# Nanobody substitutions against a tea plant RNA polymerase subunit

The target is a DNA-directed RNA polymerase subunit from Camellia sinensis var. sinensis, or possibly one domain of it. Its binding site combines a helix, several strands and nearby loops, with both hydrophobic and charged side chains.

Target sequence: MFLKVQLPWNVVIPAESLDTKGLMLQKSIIIRLLDDFSTKKATKELGYFLALTTLDNIGEGRVRQHSGDVLFPVLFSCITFKLHRGEILEGVVHKILKHGVFLRCGPVENIYLSNQKMRDYRYVPGENPIFMNDKMSRIEKEVAVRFIVIGTKYIEAEKDFQAVVSLEGDFLGPVGPVS

Starting binder, a 126-residue nanobody: QVQLQESGGGLVQAGGSLRLSCAASGNTLLIILRGWYRQAPGKERELVASIWMTGKKFYADSVKGRFTISRDNAKNTVYLQMNSLKPEDTAVYYCAAMDFRGVIVRPLSPDGYNYWGQGTQVTVSS

Predicted starting complex, target first:
Amino acid sequence: MFLKVQLPWNVVIPAESLDTKGLMLQKSIIIRLLDDFSTKKATKELGYFLALTTLDNIGEGRVRQHSGDVLFPVLFSCITFKLHRGEILEGVVHKILKHGVFLRCGPVENIYLSNQKMRDYRYVPGENPIFMNDKMSRIEKEVAVRFIVIGTKYIEAEKDFQAVVSLEGDFLGPVGPVS
Amino acid sequence: QVQLQESGGGLVQAGGSLRLSCAASGNTLLIILRGWYRQAPGKERELVASIWMTGKKFYADSVKGRFTISRDNAKNTVYLQMNSLKPEDTAVYYCAAMDFRGVIVRPLSPDGYNYWGQGTQVTVSS
């Protein structure tokens, strides 16, 4: 699920960036936000940060002692992505094991589909293993699969999510290369 | 609208290096993913590397360890550093961008990207 959220942030602008670019304060704040945002990990409440949408408010700058840097308290809006139980999503297979497959969906790579949740798909060993059903439908690396989310867990140590998914349900399973 | 412009392509000997640049203009705040694709004559366009807004990176197996994608937000530019080039890397290289409105979470598929550059030729001689 994509969420639009407003967040407070303290943006620190180096004194060097202010001396020559006074008229460009909003641009400097946006660039610094983008750099700060690029290191931001997933949170339990919001999921993964995907995009900065708007800079909603710029508070009064406060000069920091010793450095001359200026701290600006801002409000910004962003888009986040979080998996929820019961969602139907598409992911791409990136790892195949005898007991199941791992999928990626957007920024989420730890999405597990057990062979016990694959209906009639069965493991086919080989140099490039796959899962296949009696209709010759294939679950293989880089194939898109539509699934339902049956559980999620936030791993605090990794600042990342795990999900467990299923193909049990209507219209679930491999989708063509066009989706 | 977002416009993308590639630069830095050219002719290089095997084992050499090139750095591609993709400058973006327009309303780029909504971009969630930027990537490099390549297309050799008679082949399908394939993913080379991509970078999320969060800095998370993906590489095709064929280039992993040799190519590096990076981003400079001040210049609104994405780079592809290509080292240890092989003749098999010869192709037209395209940069691409996906905004959040697409809601397509297939970063390895060209169908998910909303914006494309015109391409830059990379030729690796043996």

Numbering runs sequentially along each chain rather than following an antibody scheme. Every structure and binding outcome here comes from computation, not experiment. Each step modifies the best design so far and is compared with it, and all substitutions are in the binder.

## I31R

Binder I31, in CDR1, only grazes target L50. With arginine there, the design is a poorer predicted binder and is set aside. No reliable pose emerges. So slight a contact explains little, though a charge may be unwelcome near this hydrophobic surface.

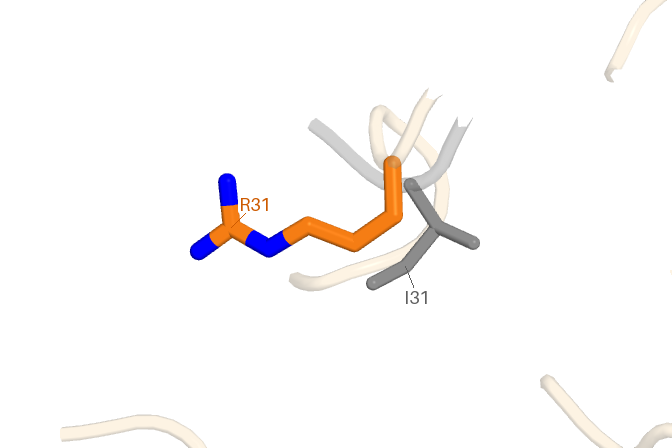
The I31R site, with no target residue near enough to draw; close-ups show old side chains in gray, new ones in orange and target residues in blue. Throughout, dashed lines are the polar contacts of just the one model drawn; a bond that most other predictions lack is treated as absent in the text.

## M53V/L108D

In CDR2, M53 rests against target L34, F37, L50, A51 and L52, while L108 in CDR3 lies against target R104. The pair is predicted to impair binding severely, and the complex cannot be modelled with confidence. Valine may be too short for the hydrophobic patch, but the aspartate could also be responsible.

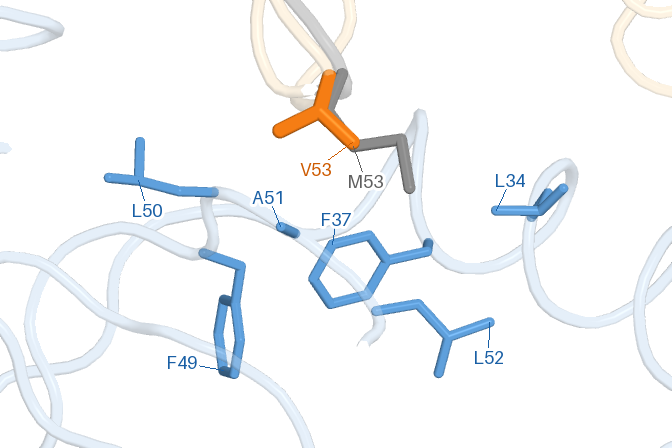
M53V overlaid on the earlier pose, with target L34, F37, F49, L50, A51 and L52.

## L29A/I32R

Both residues belong to CDR1: L29 contacts target L34 and L52, and I32 contacts target L50. This variant comes out far behind in the prediction, without a dependable pose. Shrinking one hydrophobic side chain and charging another plausibly spoils the fit to these leucines, though the effects cannot be separated.

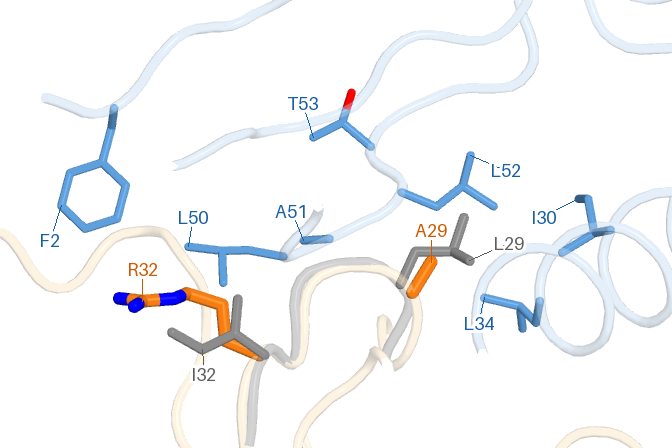
L29A/I32R overlaid on the earlier pose, with target F2, I30, L34, L50, A51, L52 and T53.

## I32W/M53L

Binder I32 touches target L50, and M53 covers the patch formed by target L34, F37 and L50 to L52. The result is a much better predicted binder and becomes the best design so far. W32 retains the L50 contact, while L53 meets F37, L50 and A51.

The contacts gain no new partners, so they do not explain the improvement. Tryptophan may cover more nonpolar surface, and leucine is less flexible than methionine, but neither can be credited alone.

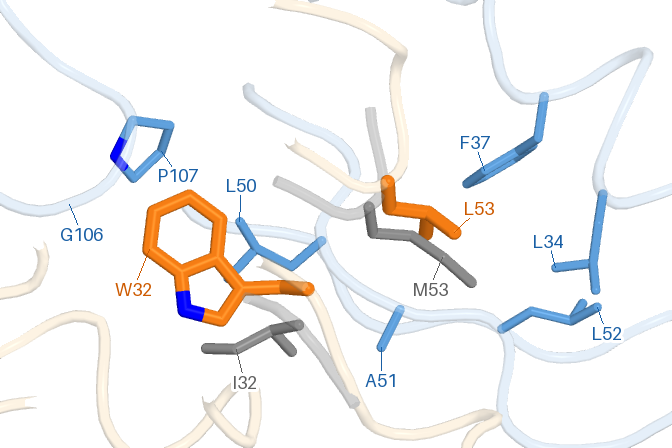
I32W/M53L with target L34, F37, L50, A51, L52, G106 and P107.

## R106Y

R106, in CDR3, forms a salt bridge with target E90 in the starting design and now lies against target V92 and A144. Tyrosine is predicted to diminish binding sharply, and no trustworthy pose is found. Arginine's flexibility and positive charge may both matter near that glutamate.

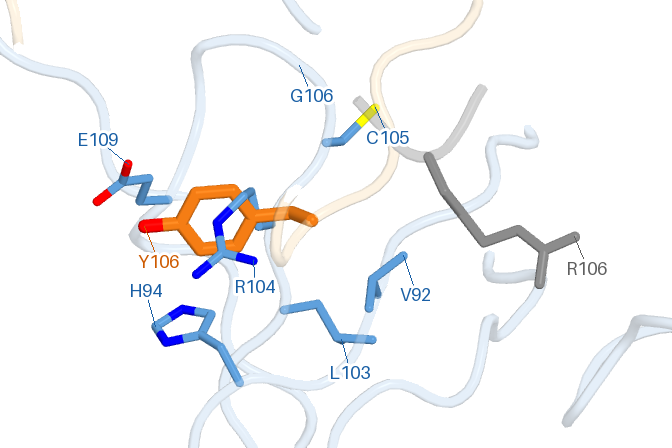
R106Y overlaid on the earlier pose, with target V92, H94, L103, R104, C105, G106 and E109.

## L53Y

Binder L53 sits against target F37, L50 and A51. The tyrosine variant is expected to be a far weaker binder, and its placement is uncertain. A rigid ring tipped with a hydroxyl is probably too bulky or polar for a patch that accommodates methionine and leucine.

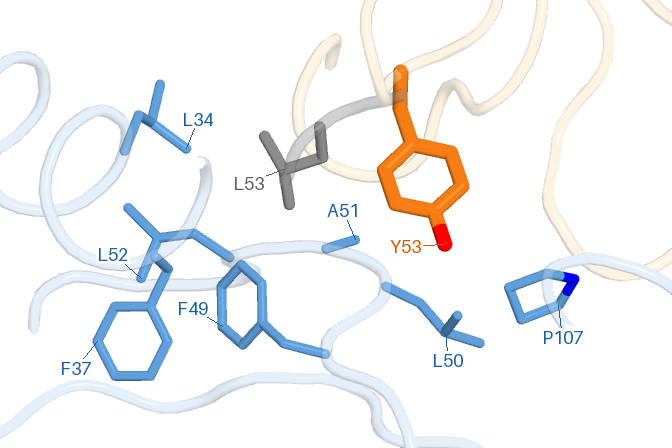
L53Y with target L34, F37, F49, L50, A51, L52 and P107.

## W52Y/R106L

W52, in CDR2, leans on target P107, and R106 contacts target V92 and A144. Together the substitutions fall far behind in the prediction and yield no convincing complex. Losing the arginine could be enough, as with R106Y, so the cost of the smaller ring at 52 is unknown.

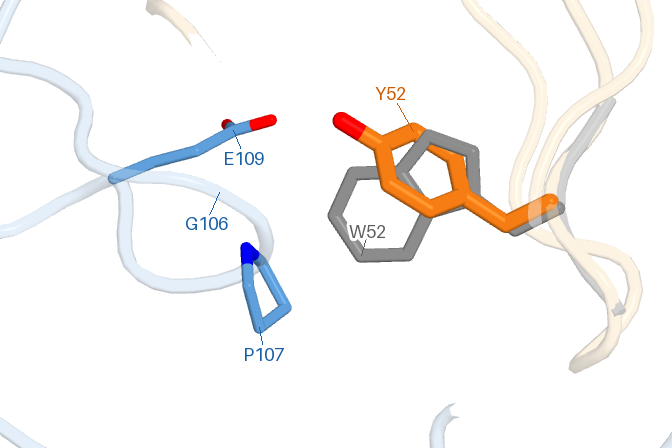
W52Y overlaid on the earlier pose, with target G106, P107 and E109.

## L29Q/T54D

Binder L29 touches target L52, and T54 in CDR2 touches target F49. The variant is a much poorer predicted binder, with no settled pose. Both substitutions put more polar groups against hydrophobic partners, and either might carry a penalty for shedding water.

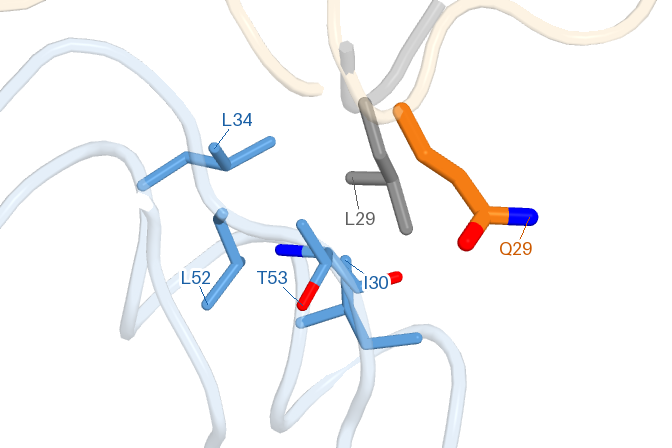
L29Q overlaid on the earlier pose, with target I30, L34, L52 and T53.

## L29S/V103G

L29 contacts target L52, whereas V103 in CDR3 has no consistent partner in the best design so far. Predicted binding is greatly diminished, and the pose is again unreliable. Serine may give up useful hydrophobic contact, although glycine could also loosen CDR3.

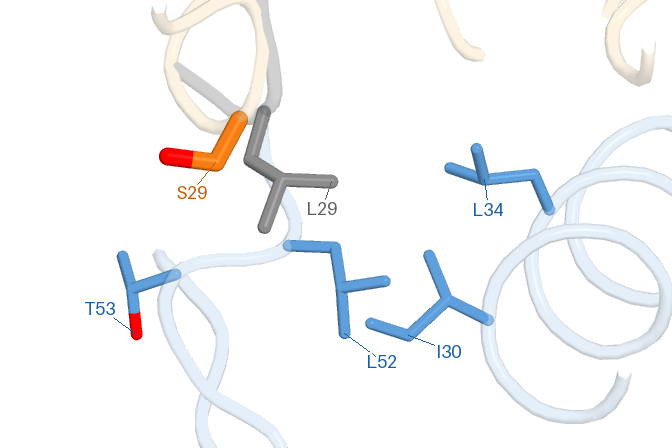
L29S overlaid on the earlier pose, with target I30, L34, L52 and T53.

## G55F/R106Y

G55, in CDR2, just brushes target S38, and R106 lies against target V92 and A144. This design is expected to be a far weaker binder. F55 settles against S38, while Y106 contacts E90 and A144 and hydrogen-bonds to E90. These contacts do not explain the loss. R106Y is costly by itself, so phenylalanine need not be at fault.

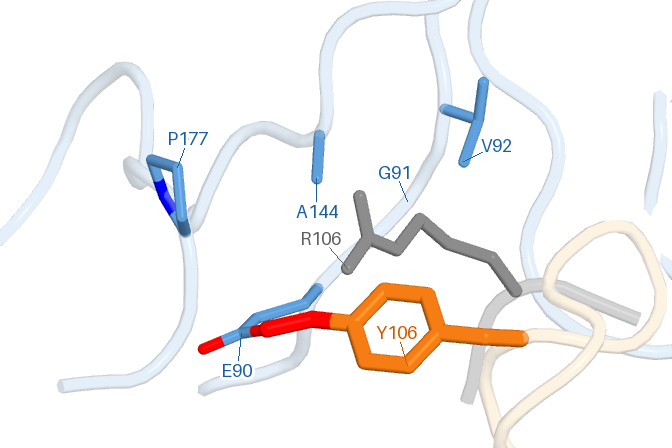
R106Y with target E90, G91, V92, A144 and P177.

## V105Y/P107T

In CDR3, V105 makes no lasting target contact and P107 rests on target G106. The pair is predicted to improve binding and is carried forward. Y105 reaches target L89, E90 and C105, while T107 scarcely meets G106.

Elsewhere, binder L29 gains target T53, binder I104 gains target P107, and binder L108 trades target R104 for V92. The larger side chain at 105 probably adds useful surface, but removing proline may also let the loop resettle.

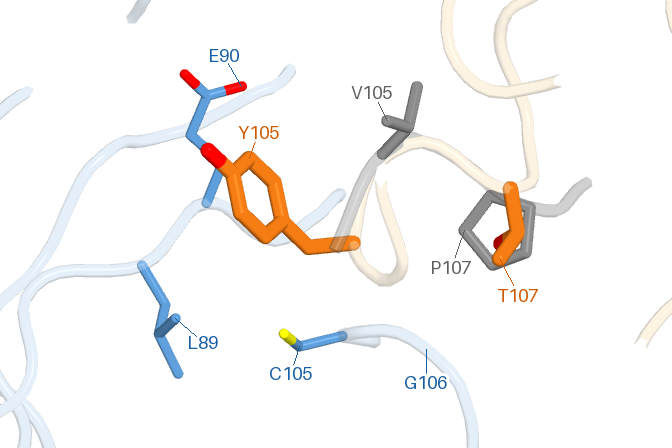
V105Y/P107T with target L89, E90, C105 and G106.

## G55T

Binder G55 makes only glancing contact with target S38. Threonine leaves predicted binding essentially unchanged, so glycine stays. T55 lies against S38 and hydrogen-bonds to its backbone, while binder L53 gains target L34 and binder R106 gains target V178. The position seems to tolerate a small polar side chain, but the added contacts bring no evident benefit.

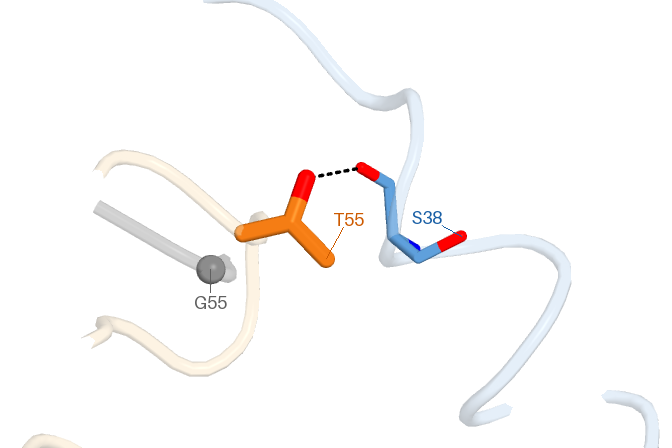
G55T beside target S38.

## K56H/T107Y

K56, in CDR2, forms a salt bridge with target E109 and hydrogen-bonds to the backbone of target P107. Binder T107 lightly touches target G106. The double substitution is predicted to impair binding strongly.

H56 hydrogen-bonds to E109 but loses the salt bridge and the backbone bond. Y107 contacts and hydrogen-bonds to target R104, and binder I104 gains target G106, while binder R106 loses a salt bridge with target E90. The new contacts apparently cannot replace two charge pairs, though neither substitution is isolated.

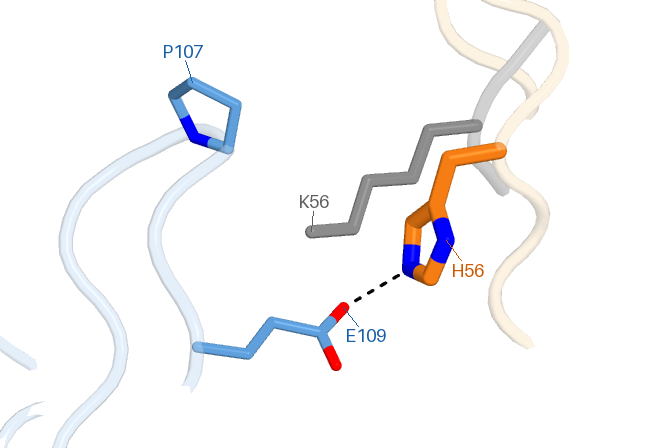
K56H with target P107 and E109.

## L29S/W32D

In the best design so far, L29 contacts target L34, L52 and T53, and W32 spans target F2, L50, A51 and I79. The variant comes out far behind in the prediction, with no credible pose. Small polar residues probably cannot cover this largely nonpolar surface, and aspartate would bring an unpaired charge to it.

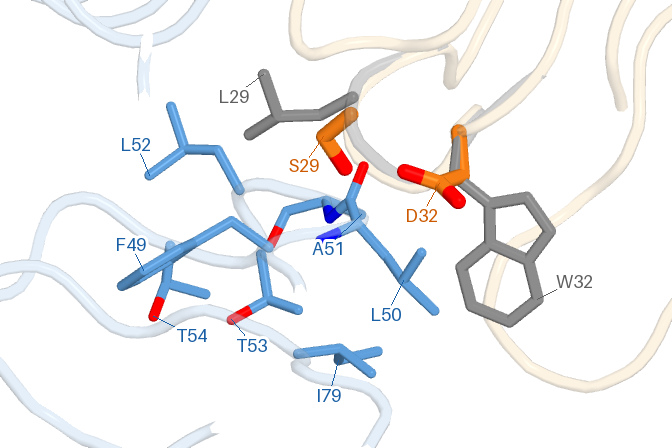
L29S/W32D overlaid on the earlier pose, with target F49, L50, A51, L52, T53, T54 and I79.

## Y105H

Binder Y105 lies against target L89, E90 and C105. Histidine is predicted to boost binding and is retained. H105 keeps the E90 and C105 contacts and adds a hydrogen bond to E90. It gives up L89, and binder L108 leaves target V92. The smaller ring likely places a hydrogen-bond donor where the glutamate can use it.

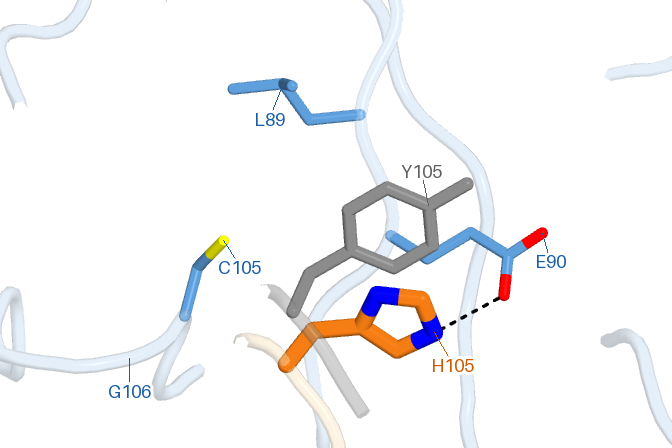
Y105H with target L89, E90, C105 and G106.

## K56L

Binder K56 bridges to target E109 and hydrogen-bonds to the backbone of target P107. The leucine variant is a poorer predicted binder and is not kept. L56 rests on P107 and binder T54 gains target K40, but both of lysine's polar interactions disappear. As with K56H, this suggests that the position benefits from a long, positively charged side chain.

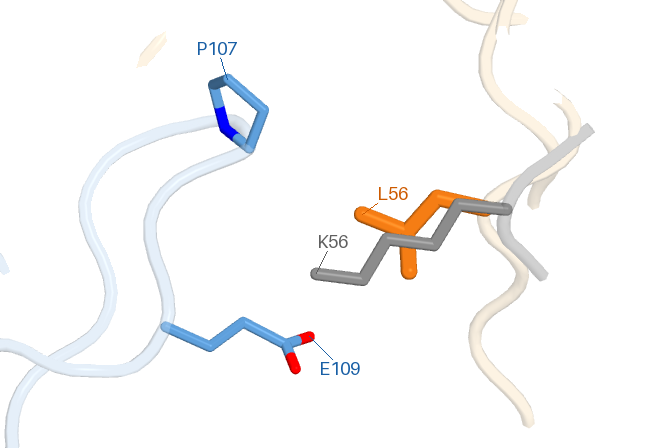
K56L with target P107 and E109.

## The resulting design

The best design overall carries I32W/M53L/V105H/P107T. It is a far better predicted binder than the starting nanobody, and its interface is modelled with confidence.

Final sequence: QVQLQESGGGLVQAGGSLRLSCAASGNTLLIWLRGWYRQAPGKERELVASIWLTGKKFYADSVKGRFTISRDNAKNTVYLQMNSLKPEDTAVYYCAAMDFRGVIHRTLSPDGYNYWGQGTQVTVSS

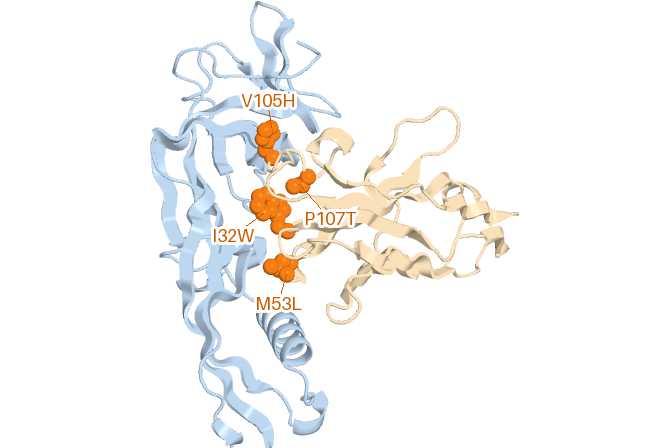
The final complex, with the target in pale blue, the binder in pale orange and side chains that differ from the start as orange spheres.

## What this target wants from a binder

The predictions favor hydrophobic coverage of the target surface around L50. Binder W32 and L53, introduced together, lie there alongside W52 and I104, while L29 reaches target L34, L52 and T53. Leucine appears preferable to polar or small residues at 29, although that position is only ever changed together with another. Binder L30, T54 and G55 and framework residues N73 and A74 complete this part of the interface.

Around it, the predictions favor polar partners for the target's glutamates: lysine at binder position 56 for E109 and histidine at 105 for E90. They also favor keeping R106, even though it makes no steady contact in the final model.

They disfavor arginine at 31 and tyrosine at 53 or 106 and, on the evidence of paired substitutions, a charge at 32 or valine at 53. Extra contacts alone do not ensure better predicted binding, particularly when they come at the cost of a salt bridge.